# Side-chain preferences of a minibinder against a DUF3224 protein

The surface covered by the binder was a stretch of β-strands and neighbouring loops on a DUF3224 domain-containing protein from Sistotremastrum, where hydrophobic patches lay beside charged and polar side chains. All structures and binding outcomes described here came from computation, not measurement.

Target sequence: MSPQFKEERQGISLKQSGRDSAATRQSLALGGELKVEADGQTLRWTLDHLHGQGPANGHVGKGVFHSYVGSEDAAGFIAGTYTLKIHGQHADLRLVDADGLVGVFSGEGKQQGLDGDYEGSYKRA

Starting minibinder, 84 residues: QNINFGMSEESAKKAEEEIEKAVKAGEKEVTIIITQKNGTVYKTPIPKGTTLEFIYNVLEKLSWEDRSKAFEVLFEAMLLLRQQ

Co-folded model of the target and the binder:
């Protein structure tokens, strides 16, 4: 029995033995500190061991955001695509892979110059 | 059951406690009534089996300043119903 999730397998959430991990993986709430920087060409972010990048769409800025929910085990998050929406003091990050939506971060913090919608790819470091 | 949630820390904690009680009493759905900081009210049912996609779609309908706290409460409801 996994003490961190009251479940017997890594991942969060509820995992069942005997199935491939992609078919049984559930979406996760992501916590922690999301750091974002954009240089006009490339936007980059980090969240725990995950790193993402994509077009900055002309934006230049930086920000740091924290989620109210705690981190769940993200062992199944290897790589995929993301959408990131930043408005004022708030950031919403969605992580998607071949199985669909696998992670959501919704948090608040401080930023300058980053208001907008972004997309790109992420991978585990 | 209808559970009221405002954006204060106290209201969010009370709402989470009410959700937990309702789910442990056997409810298969809770309805969360969200009072945003600007006073606007948004009502959403959270049935057993609700997904993160559904929750994110709800967040998109809220003012930006209310999304992160609402996510905490709605995600808790989703998790409690899954564990039932």
């Amino acid at each position: 029995m996994s003490p961190q999730f009251k479940e017997e397998r890594q991942g969060i959430s509820l995992k069942q033995s005997g199935r491939d991990s992609a078919a049984t993986r559930q979406s996760l709430a992501l916590g922690g500190e999301l750091k974002v920087e954009a240089d006009g060409q490339t936007l980059r972010w980090t969240l725990d061991h995950l790193h993402g990048q994509g077009p900055a769409n002309g934006h230049v800025g930086k920000g740091v955001f924290h989620s109210y929910v705690g981190s769940e085990d993200a062992a199944g998050f290897i790589a995929g695509t993301y959408t990131l929406k930043i408005h004022g003091q708030h950031a919403d990050l969605r992580l998607v892979d071949a199985d669909g939506l696998v992670g959501v971060f919704s948090g608040e913090g401080k930023q300058q110059g980053l208001d907008g919608d972004y997309e790109g790819s992420y991978k585990r470091a | 059951q209808n559970i009221n949630f405002g954006m204060s820390e106290e209201s969010a904690k009370k709402a989470e406690e009410e959700i937990e009680k309702a789910v442990k009493a056997g409810e298969k759905e809770v309805t969360i009534i969200i009072t945003q900081k600007n006073g606007t009210v948004y009502k959403t049912p959270i049935p057993k089996g609700t997904t993160l996609e559904f929750i994110y779609n709800v967040l998109e309908k809220l003012s930006w300043e209310d999304r992160s706290k609402a996510f905490e409460v709605l995600f808790e409801a989703m998790l409690l119903l899954r564990q039932q």

Two binder helices met this surface. On helix 2, L52 lay against target S27, L28 and V104, Y56 rested on target D92, R94 and V104, and E53 and E60 formed salt bridges with target R94 and K85, respectively. On helix 3, W64 covered target K85, H87, H90 and D92, and R67 paired with that same aspartate. Binder S68, K69, F71, E72 and F75 occupied the region around target A29, Y68 and V69.

Each candidate was made from, and compared with, the best design so far, termed the baseline. Mutations always refer to the binder.

## The length of helix 3

Grafting S68->P + L79->I onto the starting design greatly improved its predicted grip on the target. Binder S68 had touched only target Y68, whereas the proline also reached H90, S106 and G107, and binder Y56 gained a hydrogen bond to target D92. Position 79 made no lasting contact as either residue. The compact, rigid proline ring may have seated the helix more snugly against the strands, although the two mutations were not separated. Both entered the baseline.

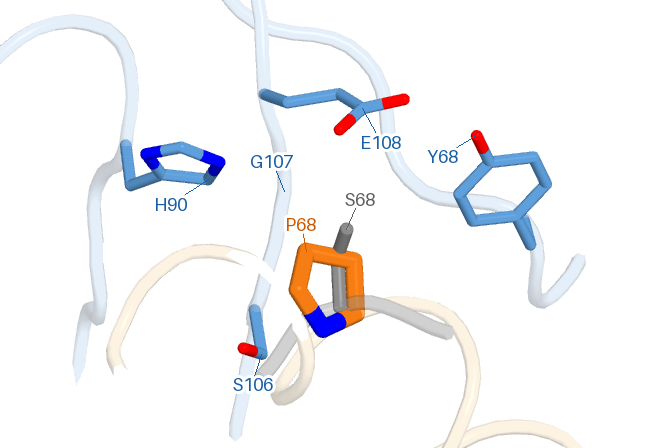
S68->P beside target Y68, H90, S106 and G107, with the old side chain in gray, the new one in orange and target residues in blue. In every panel, a dashed line is a polar contact in that particular model; the discussion ignores those that don't recur across predictions.

When F75->H was modelled, the complex was strongly destabilized. Histidine touched target A29 as phenylalanine had, but the binder shifted, losing the contact of its L52 with target G103 and the hydrogen bond from its Y56 to target D92. In this pose the polar ring apparently found no partner to compensate. The baseline was retained.

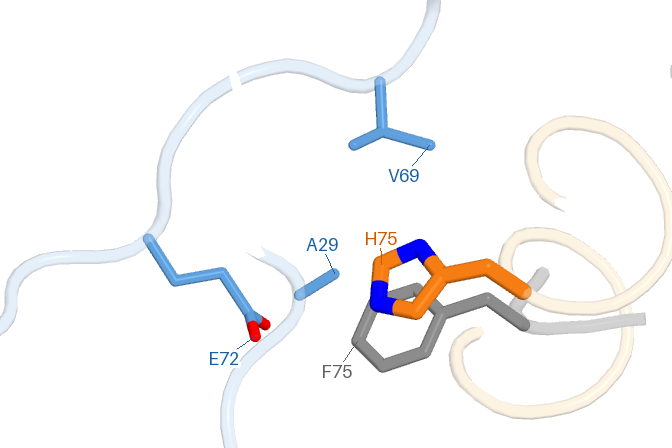
F75->H with target A29, V69 and E72.

Following E65->Q + Q83->I, the complex showed severely impaired predicted binding, and no reliable pose emerged. Binder E65 had only grazed target H90, and Q83, near the C-terminus, had no persistent partner. These sparse contacts did not explain the loss, and neither mutation was kept.

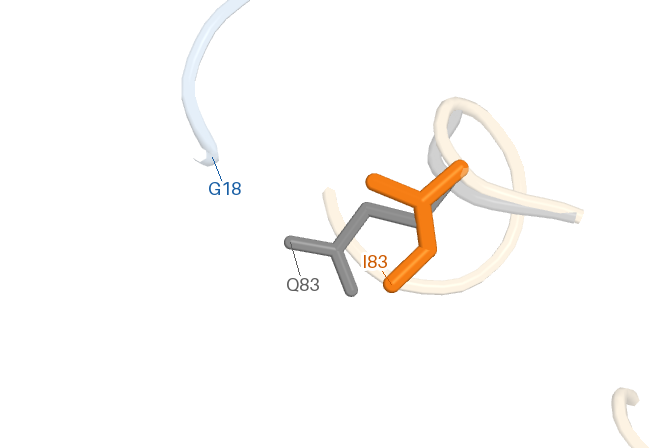
Q83->I near target G18, with the variant laid onto the earlier design's pose.

Introducing E65->M alone sharply loosened the computed grip, again leaving the binder's placement uncertain. Because this and the preceding candidate both removed a negative charge, the glutamate may have contributed electrostatically or supported its own helix, roles that its slight contact with target H90 would not reveal. E65 stayed.

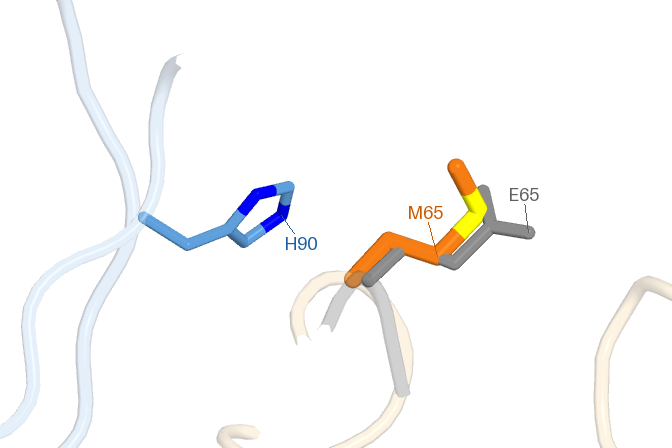
E65->M beside target H90, with the variant laid onto the earlier design's pose.

When P68->T + K69->L was modelled, the complex was greatly weakened. Threonine merely brushed target H90, S106 and G107, where proline had packed, and leucine gave up the lysine's contact with target Y68. The binder moved, gaining a backbone hydrogen bond between its W64 and target H90 but losing the bond from its Y56 to target D92. Looser packing at either mutated position could have been responsible, and the pair was discarded.

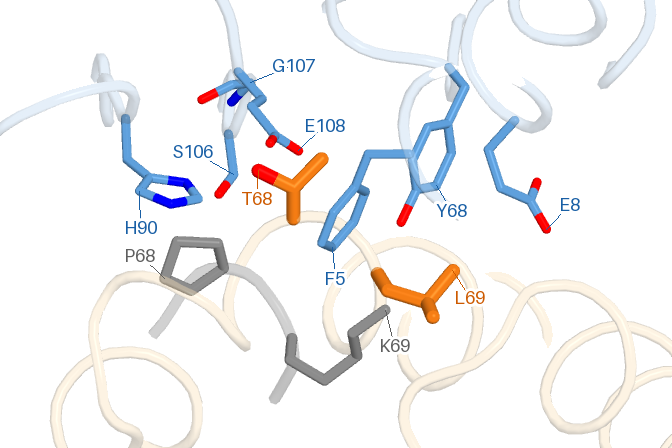
P68->T + K69->L with target Y68, H90, S106, G107 and E108.

## Position 64 and its neighbours on helix 3

Following W64->S + K69->E, predicted binding fell steeply, and the binder could not be placed with confidence. Serine had little to offer the patch of target K85, H87, H90 and D92 that the tryptophan had spanned, while glutamate reversed the charge beside target Y68. Either change might have sufficed, and the baseline stood.

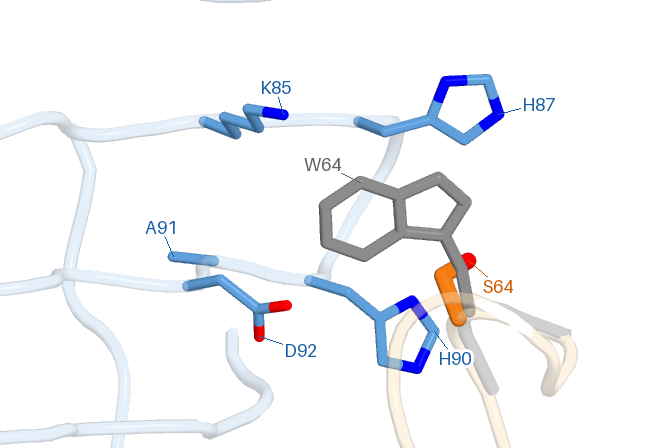
W64->S with target K85, H87, H90 and D92, the variant laid onto the earlier design's pose.

Grafting W64->F onto the baseline also greatly loosened its predicted grip. Phenylalanine kept the tryptophan's partners and added target A91, and binder E65 settled against target H90. However, the pose shifted, and binder Y56 lost both its packing and its hydrogen bond with target D92. The smaller ring may have reached its patch only by displacing helix 2, so the mutation was dropped.

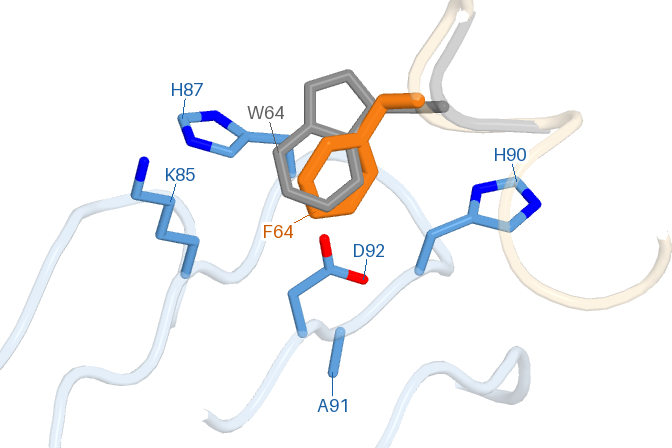
W64->F among target K85, H87, H90, A91 and D92.

When E65->A + F75->L was modelled, the complex was heavily destabilized and yielded no dependable pose. Leucine replaced the aromatic ring over target A29, but its effect could not be judged, since the other substitutions of binder E65 had accompanied the same result. Neither mutation was carried forward.

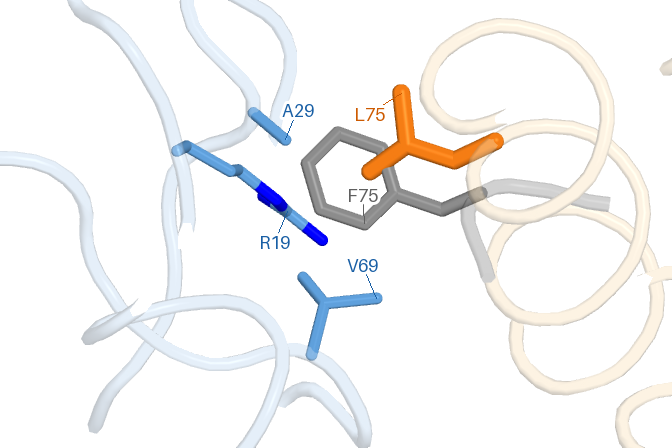
F75->L with target R19, A29 and V69.

Following E72->R, the complex showed clearly improved predicted binding. The binder's arginine lay against target Y68 and V69, just as its glutamate had, so the contacts alone did not account for the gain. A guanidinium group can stack favourably on a tyrosine ring, and a positive charge might also have suited this loop, which carries the target's own E72. The mutation joined the baseline.

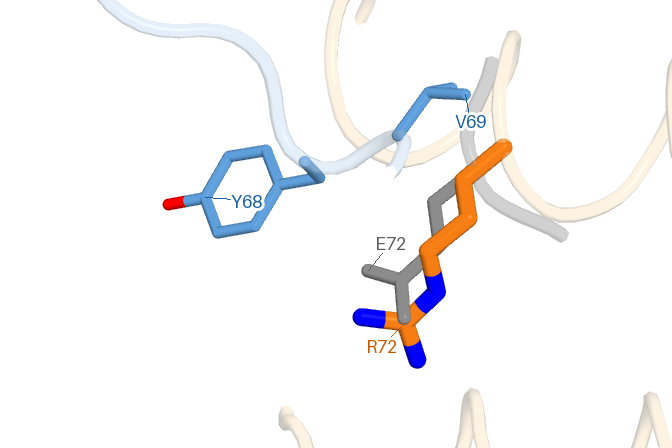
E72->R against target Y68 and V69.

Grafting W64->Y onto this new baseline drastically weakened its computed grip, leaving no trustworthy pose. Together with the phenylalanine result, this suggested that aromaticity was insufficient over target K85, H87, H90 and D92, and that the breadth of the fused indole ring mattered. Tryptophan was retained.

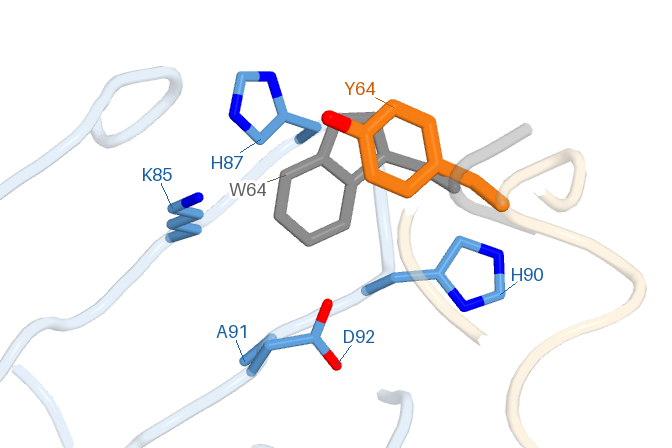
W64->Y with target K85, H87, H90, A91 and D92.

When E76->D was modelled, the complex was essentially unaffected. Neither acid at this helix 3 position held a contact with the target, so shortening the side chain while preserving its charge presumably disturbed little. The baseline kept E76.

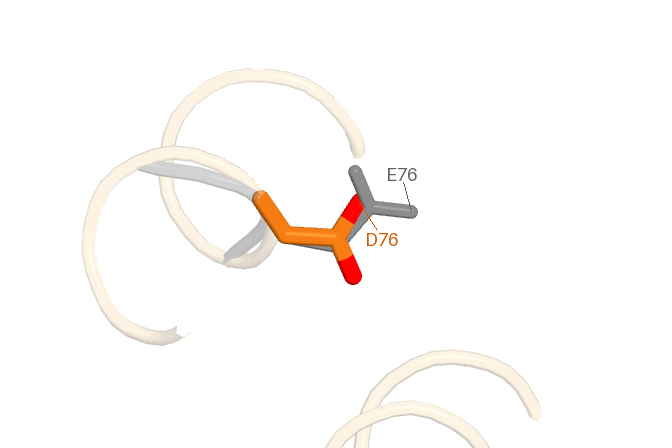
E76->D, with the old binder laid onto the new pose and no target residue close enough to be drawn.

Following W64->A, predicted binding was profoundly impaired, and the binder's position became uncertain. A methyl group could not cover the target's H87 and H90 or reach along K85 as the indole had, consistent with a need for a broad side chain here. The mutation was rejected.

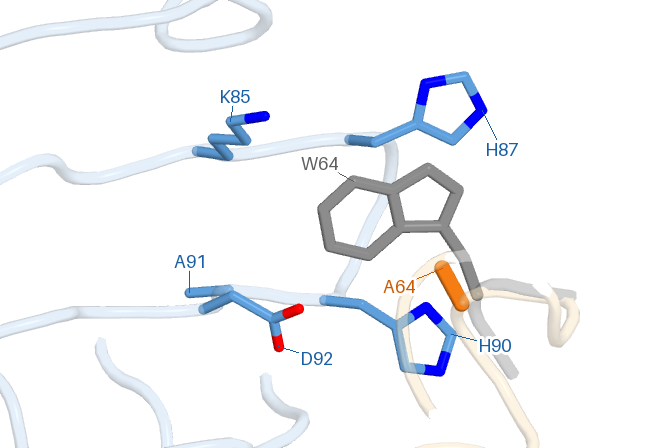
W64->A with target K85, H87, H90 and D92, the variant laid onto the earlier design's pose.

Grafting Q83->N onto the baseline left its predicted grip about the same. The pose moved, but neither amide engaged the target steadily, as might be expected at the far end of helix 3. The baseline was unchanged.

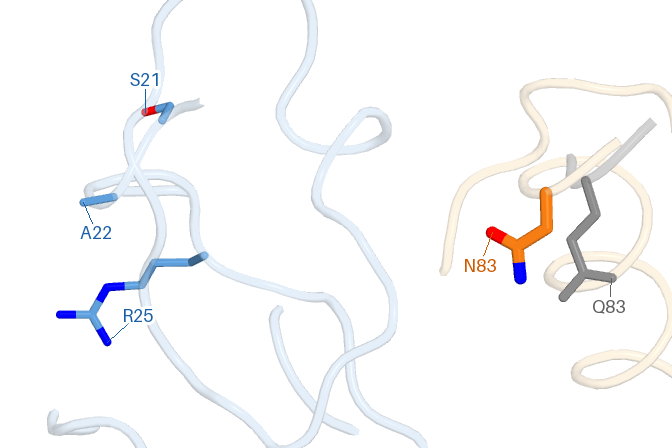
Q83->N near target S21, A22 and R25.

## Helix 2 and the adjoining face of helix 3

When L52->V + E76->I was modelled, the complex was strongly destabilized. Binder L52 had packed against target L101, G103 and V104. The shorter valine kept V104 but moved to target S27, L28 and A29, forming a backbone hydrogen bond with S27, while position 76 remained out of contact. The shifted binder gained a salt bridge from its E53 to target R94 and some packing near target Y68 and V69. However, its E53 left target L101, its P68 left target S106, and its Y56 lost the hydrogen bond to target D92. Valine was the likelier cause, though it was not tested alone, and both mutations were set aside.

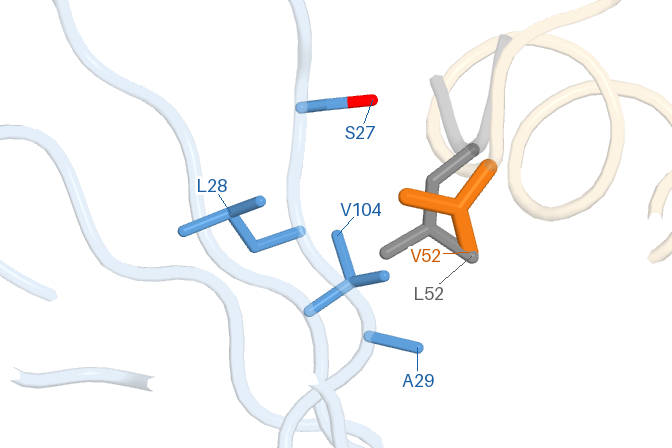
L52->V with target S27, L28, A29 and V104, the old binder laid onto the new pose.

Following L59->F, the complex showed greatly impaired predicted binding. Leucine on helix 2 had scarcely reached target S106, whereas phenylalanine packed against both S106 and D92. The pose shifted and binder Y56 lost its hold on target D92, suggesting that the bulkier ring had crowded out a more valuable interaction. L59 was kept.

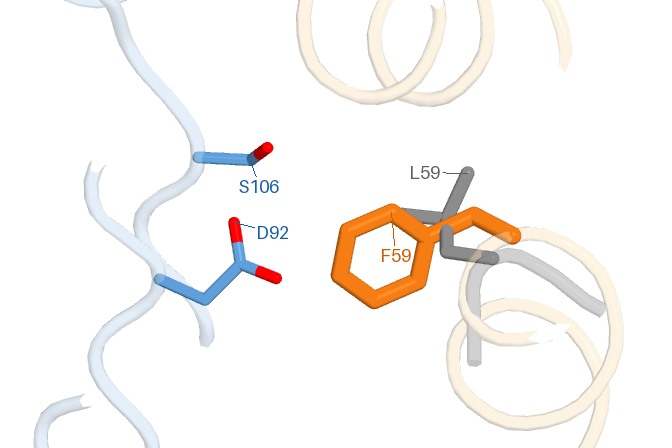
L59->F against target D92 and S106.

Grafting F75->H onto the baseline, which now carried R72, clearly improved its predicted grip. Phenylalanine had rested on target L28 and A29. In a shifted pose, histidine instead lay against target G70 and hydrogen-bonded to target Y68 and the backbone of S71. Binder L52 extended its packing to target G70 and S71 and formed a backbone hydrogen bond with target E72, although binder P68 left target Y68 and H90, and binder K69 also left Y68.

The same mutation had been strongly unfavourable earlier, on a baseline that differed only at position 72. The arginine may have opened a pose in which the imidazole found polar partners, though variability between predictions could also have contributed. H75 was adopted.

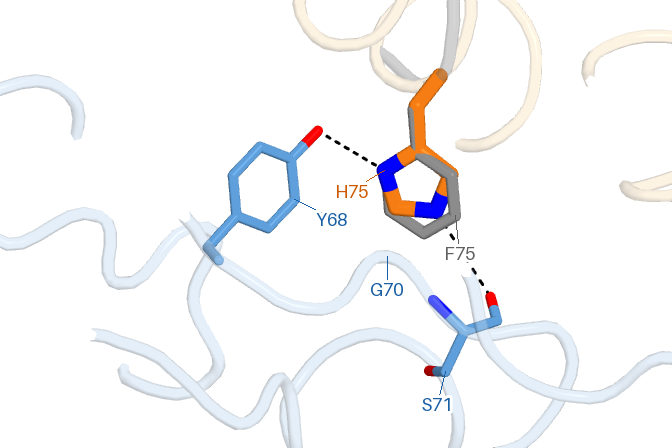
F75->H with target Y68, G70 and S71, the old binder laid onto the new pose.

When L52->S + P68->L was modelled, the complex was severely weakened and had no credible pose. Serine removed the hydrophobic bulk lodged between target G70 to E72 and L101 to V104, while leucine put a larger side chain where proline had fitted against target S106 and G107. Their effects could not be separated, and the baseline was retained.

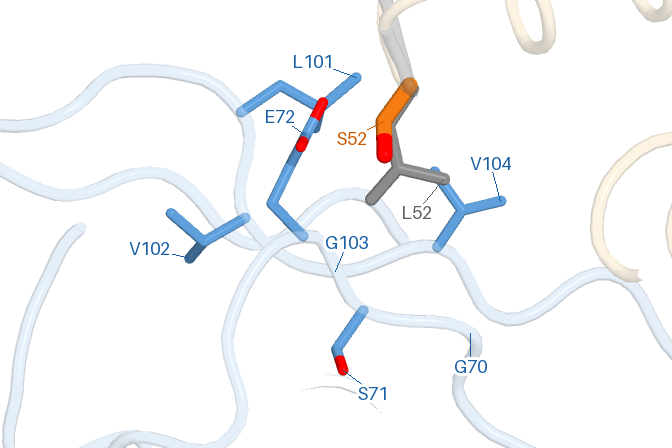
L52->S with target G70 to E72 and L101 to V104, the variant laid onto the earlier design's pose.

Following P68->T + F71->R, predicted binding deteriorated greatly, and no pose could be assigned with confidence. Binder F71 had packed against target Y68, G70 and V104, an uncharged site probably ill suited to burying arginine. Proline was lost at the same time, however, so the cause remained ambiguous. Neither mutation was kept.

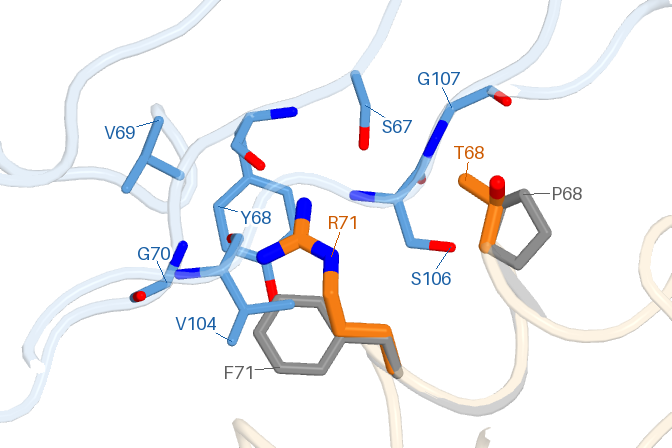
P68->T + F71->R with target Y68, G70, V104, S106 and G107, the variant laid onto the earlier design's pose.

## What the target wants from a binder

The best design carried S68->P + E72->R + F75->H + L79->I. Its predicted binding far exceeded that of the starting design, and its interface was modelled with confidence. In its pose, binder M78 also packed against target E72, and binder R82 formed a salt bridge with it.

Final sequence: QNINFGMSEESAKKAEEEIEKAVKAGEKEVTIIITQKNGTVYKTPIPKGTTLEFIYNVLEKLSWEDRPKAFRVLHEAMILLRQQ

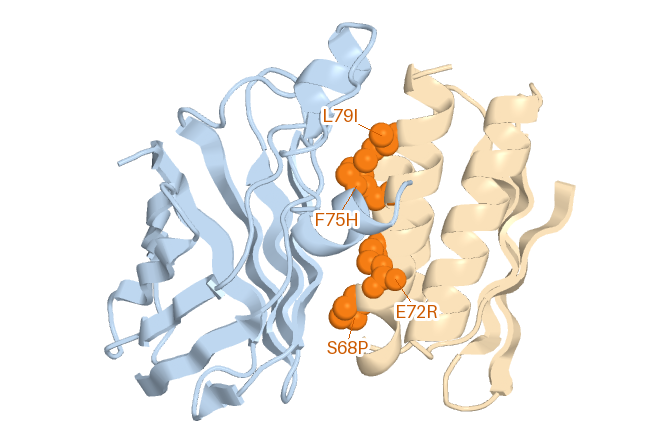
The whole final complex, with the target in pale blue, the binder in pale orange and side chains that differ from the start as orange spheres.

Over the strands, the predictions favoured tryptophan at binder position 64, covering target K85, H87 and H90, with no smaller replacement tolerated. They also favoured a pose in which binder Y56 hydrogen-bonded to target D92, since every candidate seen to lose that bond fared much worse. Binder R67 and E53 supplied complementary charges for target D92 and R94. Hydrophobic L52 and F71 around target V104, and compact P68 against target S106 and G107, appeared preferable, although these positions were only changed in paired mutations.

At the loop bearing target Y68, the predictions favoured arginine at binder position 72 and, only alongside it, hydrogen-bonding histidine at 75. Conservative changes at binder positions 76 and 83 made little difference. The predictions argued against removing the acid at binder position 65, placing a bulky ring at 59, or gaining local contacts at the expense of the hold on target D92.